The target was SsuB, the aliphatic sulfonates import ATP-binding protein.

Target sequence: MKHDTSASPPSSSPDTGRGLLAVRGVSKDYTSVHGETVHALDDVNLTVDEGEIIAIIGPSGCGKSTLLRMIAGLDDDYDGEIAWERPPRPGRDIGFVFQEPALLPWRTVEGNVRLGIEVQKERLDRADERVATLLELVGLSGFAKSFPKELSGGMRQRVAIVRALAYDPRILLMDEPFGALDAITRDRLHDDILRIWEETRKTIVFVTHSVEEAAYLADRVVVMSPRPGRLQAVHQVPLDRDRSPATRELPEFARFVGMLRGELR

Starting nanobody, numbered sequentially rather than by an antibody scheme: QVQLQESGGGLVQAGGSLRLSCAASGTSRILVRAGWYRQAPGKEREFVATINLFDRTNYADSVKGRFTISRDNAKNTVYLQMNSLKPEDTAVYYCAVKVLYLSRDPYWGQGTQVTVSS

Every structure and every effect on binding described here came from computation, not from an experiment.

The first mutant was L53T, in the binder's CDR2 loop, where leucine rested against the target's T133 and T200. Following this mutation, the binder was predicted to bind more weakly, and the starting design remained the current lead. The mutant could not be placed reliably on the target. Threonine is smaller and more polar than leucine, so it probably covered this patch less well.

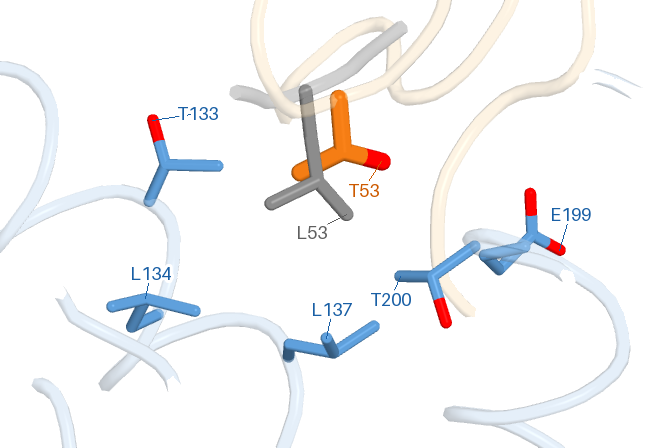
L53T, with the old side chain in gray, the new one in orange, and target residues including T133 and T200 in blue. Only one of the repeated predictions is pictured each time, with dashes for its possible hydrogen bonds; the text follows the consensus of the predictions, so the two can differ.

L53I replaced the same leucine, between target T133 and T200, with its isomer. This mutant's modelled grip was tighter than before, and it became the current lead. Isoleucine touched the same two threonines, so the contacts alone did not explain the gain. It may have fitted better because it branches closer to the backbone while remaining just as large and nonpolar.

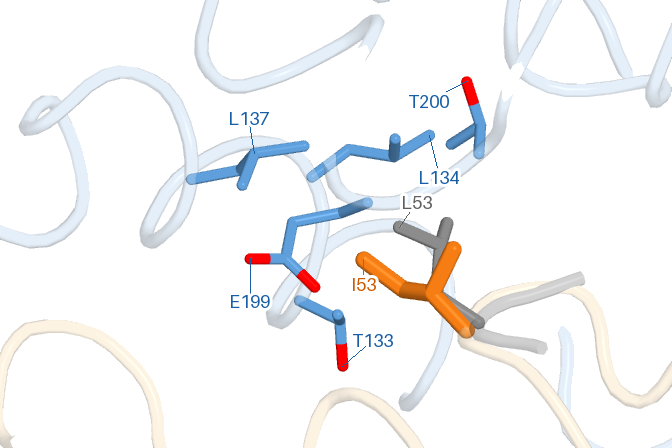
L53I among target residues T133, L134, L137, E199 and T200.

In CDR1, I30P changed an isoleucine that lay against target T133 and E136. The predicted consequence for complex formation was negligible, and the mutation was not kept. Proline touched both residues too, suggesting that a compact ring could serve as well here and that the loop tolerated its backbone constraint.

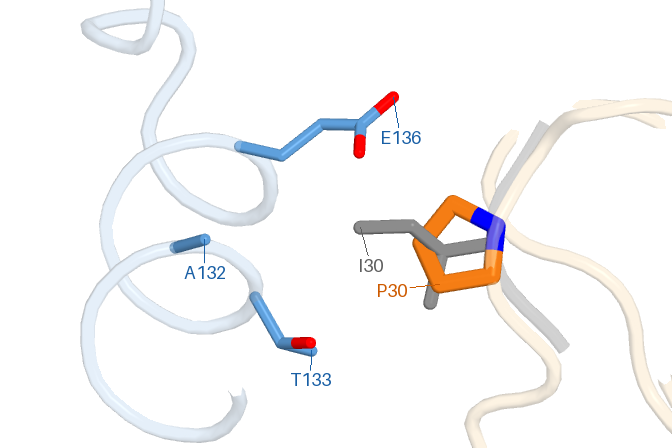
I30P beside target residues A132, T133 and E136.

D55G removed the side chain of a CDR2 aspartate that formed a salt bridge with target R126. Weaker binding was computed, and the aspartate stayed. No dependable binding arrangement emerged. Glycine has no charge to pair with arginine, and its flexibility may also have loosened the loop.

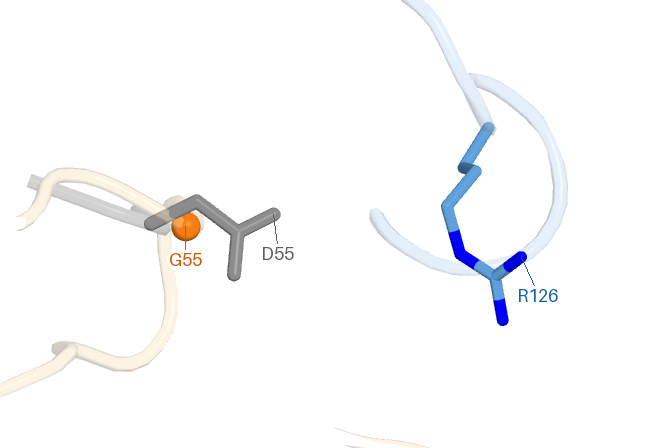
D55G beside target residue R126.

N58Q lengthened a CDR2 asparagine that had no consistent target contact in the current lead. The mutant roughly kept its predicted affinity and was not adopted. Glutamine only grazed target P10, S12 and S13, and such light contact with a loop near the chain's end probably offered little.

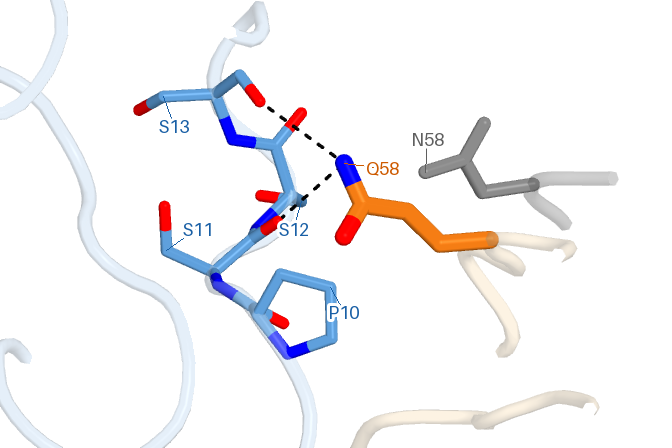
N58Q near target residues P10, S11, S12 and S13.

In CDR3, D105S took the charge from an aspartate that also lacked a steady partner. The modelled complex held together about as tightly as that of the current lead, which was retained. Serine found no lasting contact either, so the charge appeared dispensable.

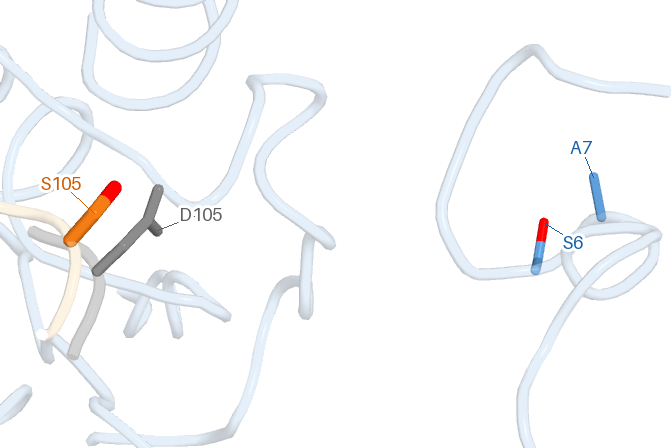
D105S near target residues S6 and A7.

D105N turned that same unpartnered aspartate into its neutral amide. After this mutation, the binder was expected to bind about as strongly as before, and the current lead stood. Asparagine just brushed target T5. Together, the two mutants suggested that binder position 105 contributed little to the interface.

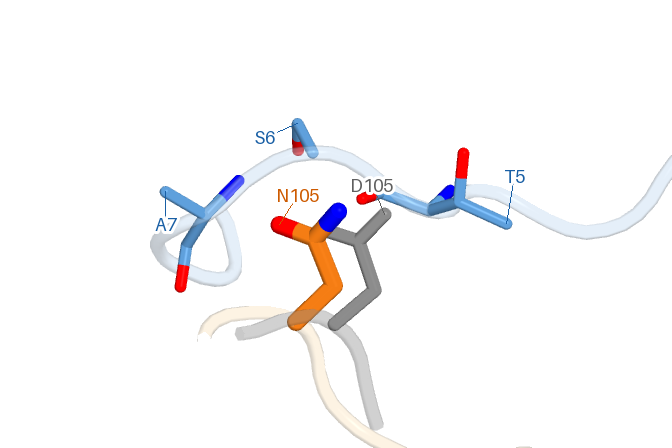
D105N near target residues T5, S6 and A7.

I53Q put glutamine in place of the CDR2 isoleucine lying against target T133 and T200. The predicted grip was far looser than before, and the mutant was dropped. With no trustworthy structure of the complex, the reason could only be inferred. A polar amide is costly to shield from water unless it finds hydrogen-bond partners, and this patch seemed to prefer hydrocarbon.

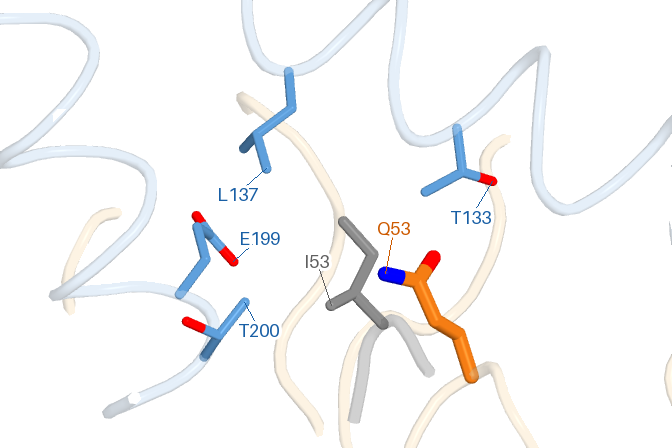
I53Q among target residues T133, L137, E199 and T200.

Y101W enlarged a CDR3 tyrosine that hydrogen-bonded to the backbone of target E136 and L137 and leaned on R195. It made little difference to computed binding, so tyrosine was kept. Tryptophan preserved the bond to E136 and the contact with R195, lost the bond to L137, and added packing against E136. The extra ring surface may have offset the missing bond.

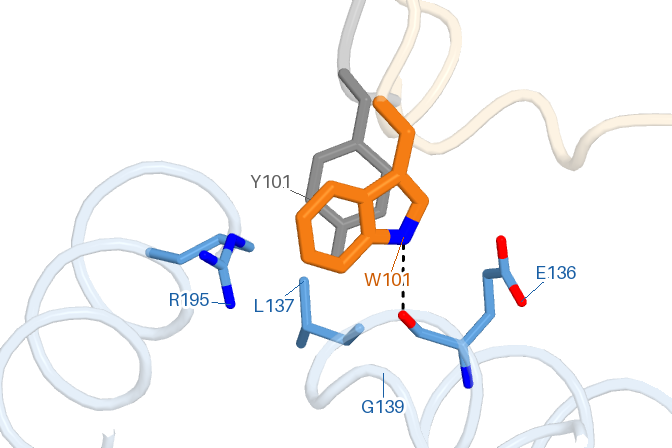
Y101W beside target residues E136, L137, G139 and R195.

D55T exchanged the CDR2 aspartate paired with target R126 for a threonine. The calculation gave weaker binding, leaving the current lead in place. Like the glycine mutant, this one had no well-defined position on the target. Since neither a flexible residue nor a neutral polar one could stand in, the negative charge was probably what mattered.

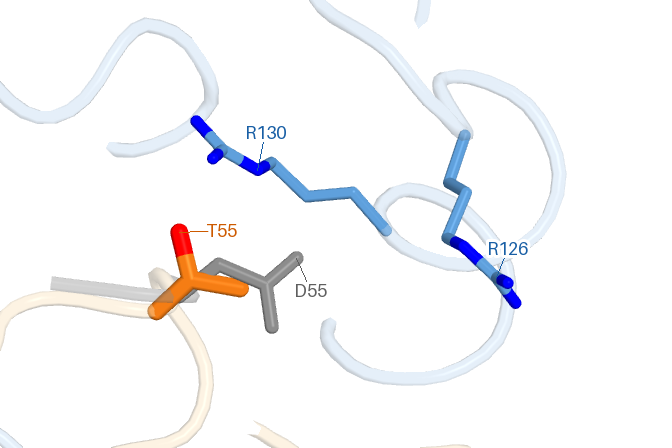
D55T beside target residues R126 and R130.

I30H brought a polar ring to the CDR1 site where isoleucine touched target T133 and E136. Predicted affinity stayed about level, and the mutation was not carried forward. Histidine kept both contacts and added backbone and side-chain hydrogen bonds with E136, while binder L100 and Y101 made new interactions with target R195. More contacts need not mean a net gain, perhaps because polar groups must give up water to make them.

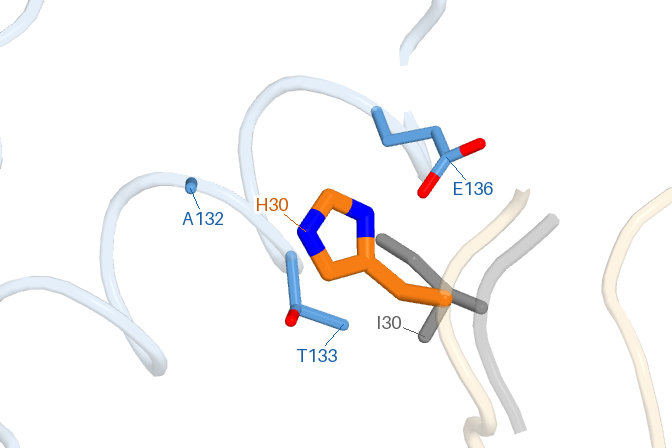
I30H beside target residues A132, T133 and E136.

I53A cut the CDR2 side chain touching target T133 and T200 down to a methyl group. The complex was predicted to be much less tightly bound than that of the current lead, so isoleucine remained. No convincing placement was found. Alanine is nonpolar but small, which suggested that this site needed bulk as well as hydrophobic character.

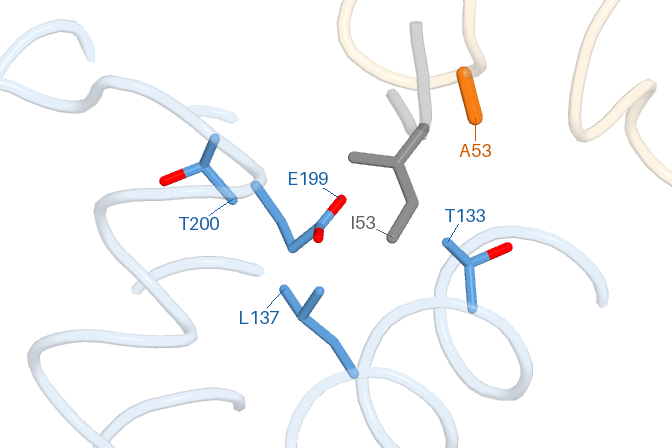
I53A among target residues T133, L137, E199 and T200.

R104Y replaced a CDR3 arginine that formed a salt bridge with target D242 in the current lead, having paired with E198 in the starting design. With tyrosine there, the binder was predicted to bind far more weakly, and the mutant was set aside. Its position on the target was uncertain. Losing a positive charge within reach of two acidic residues was a likely cause, although one substitution could not separate charge from shape.

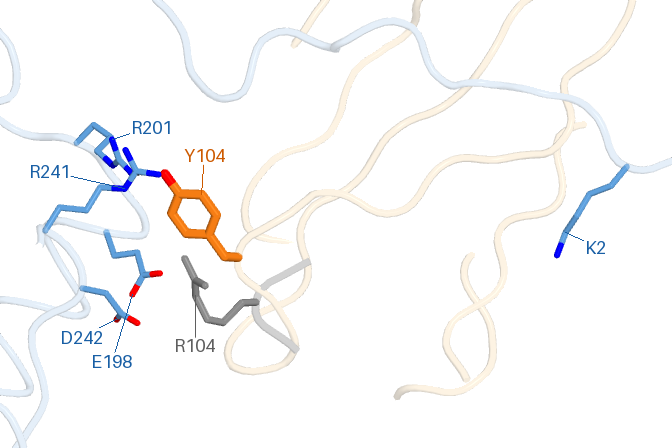
R104Y with target residues including E198, R201, R241 and D242.

V32T swapped a methyl for a hydroxyl on a CDR1 valine that sat against target E199. The computed grip tightened, and this mutant, which also carried L53I, became the current lead. Threonine kept the packing and added a hydrogen bond to E199, plausibly because it offered the carboxylate a donor with almost no change in shape. Elsewhere, binder I53 reached target L137 and binder L100 reached target R195, although binder R33 came near the like-charged target R201.

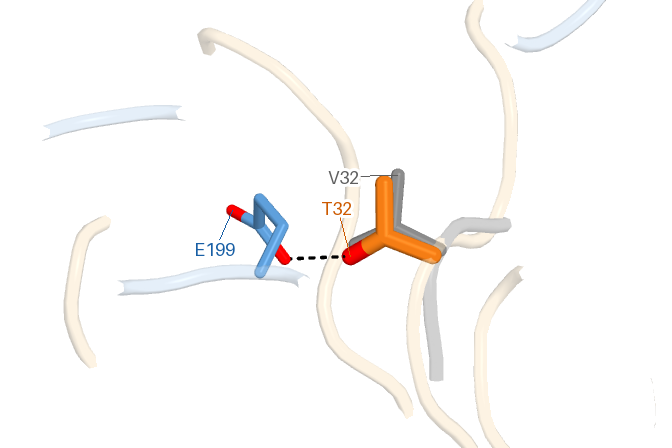
V32T beside target residue E199.

L100A shortened a CDR3 leucine that nestled against target E136, L137 and R195. The predicted result was a loss of binding strength, and leucine was retained. Alanine reached only E136. Binder I53 also traded target L137 for T200, and binder Y101 lost its bond to the backbone of target E136. Leucine probably both filled space and supported its neighbours, and a new salt bridge from binder R29 to target E136 did not make up for its removal.

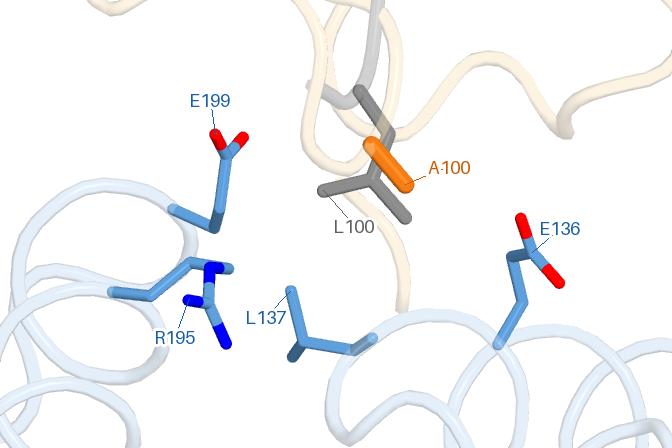
L100A among target residues E136, L137, R195 and E199.

L100P put proline in place of that leucine, against the same three target residues. Binding was computed to be weaker, and the current lead was unchanged. Proline scarcely reached target E136, the binder shifted on the target, and the surrounding contacts changed as they had with alanine. Lost leucine packing was the simplest explanation for both mutants, with backbone strain a possible addition here.

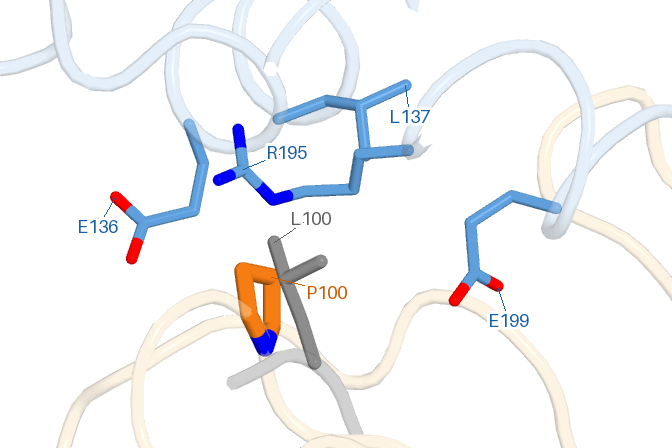
L100P among target residues E136, L137, R195 and E199.

I30T placed a small hydroxyl-bearing residue where the CDR1 isoleucine met target T133 and E136. The mutant gained predicted affinity and became the current lead. Threonine stayed against T133 and made backbone and side-chain hydrogen bonds with E136. Binder R29 also paired with E136 and binder L100 reached target E199, while binder I53 and F54 lost touch with target L137 and L134, respectively. Histidine had made similar hydrogen bonds without benefit, though before V32T was present, so those bonds alone did not explain the gain. Threonine's compact shape may have let them form at less cost.

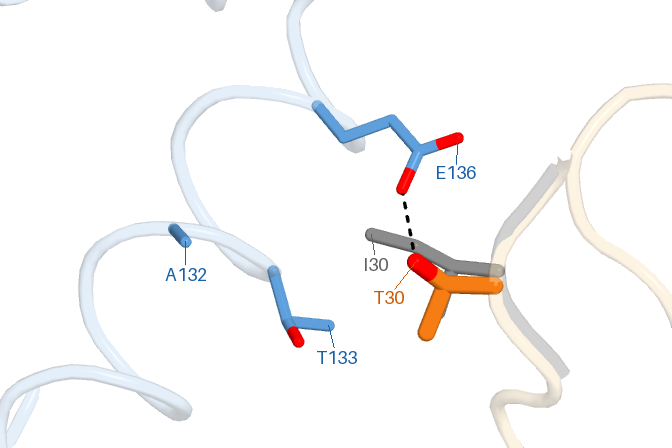
I30T beside target residues A132, T133 and E136.

The best design overall was therefore I30T/V32T/L53I. It was predicted to bind far better than the starting nanobody, with moderate confidence in its modelled interface.

Final sequence: QVQLQESGGGLVQAGGSLRLSCAASGTSRTLTRAGWYRQAPGKEREFVATINIFDRTNYADSVKGRFTISRDNAKNTVYLQMNSLKPEDTAVYYCAVKVLYLSRDPYWGQGTQVTVSS

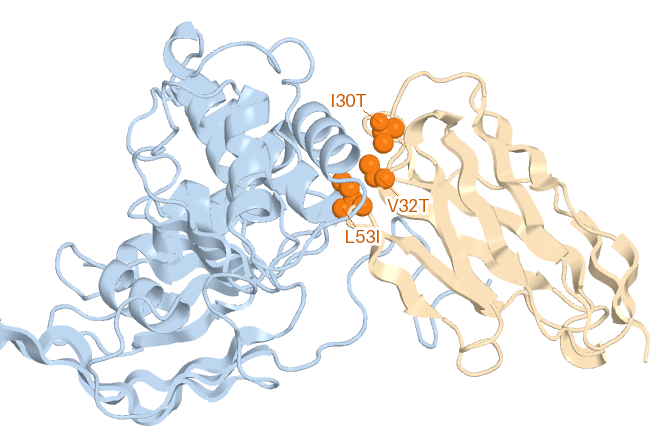
The whole final complex, with the target in pale blue, the binder in pale orange and the I30T/V32T/L53I side chains as orange spheres.

Taken together, the predictions favored a binder with substantial nonpolar side chains against the target's helices and complementary charges on the neighbouring loops. Binder position 53 did best with isoleucine against target T133 and T200, and position 100 with leucine against target E136, L137, R195 and E199. The preferred charges were aspartate at binder position 55, facing target R126, and arginine at 104, facing target D242. In CDR1, threonines at 30 and 32 combined packing with hydrogen bonds to target E136 and E199, while position 101 in CDR3 accepted either tyrosine or tryptophan. Binder F54 packed broadly, and binder R56 and K98 formed salt bridges with target D168 and E199, but none of the three was mutated, so their importance remained untested.

The changes to avoid, according to the predictions, were shrinking position 53 or making it polar, putting alanine or proline at 100, and removing the charge at 55 or 104. The substitutions at 58 and 105 offered little. What the predictions rewarded was a modest adjustment of shape or hydrogen bonding at a residue that already touched the target.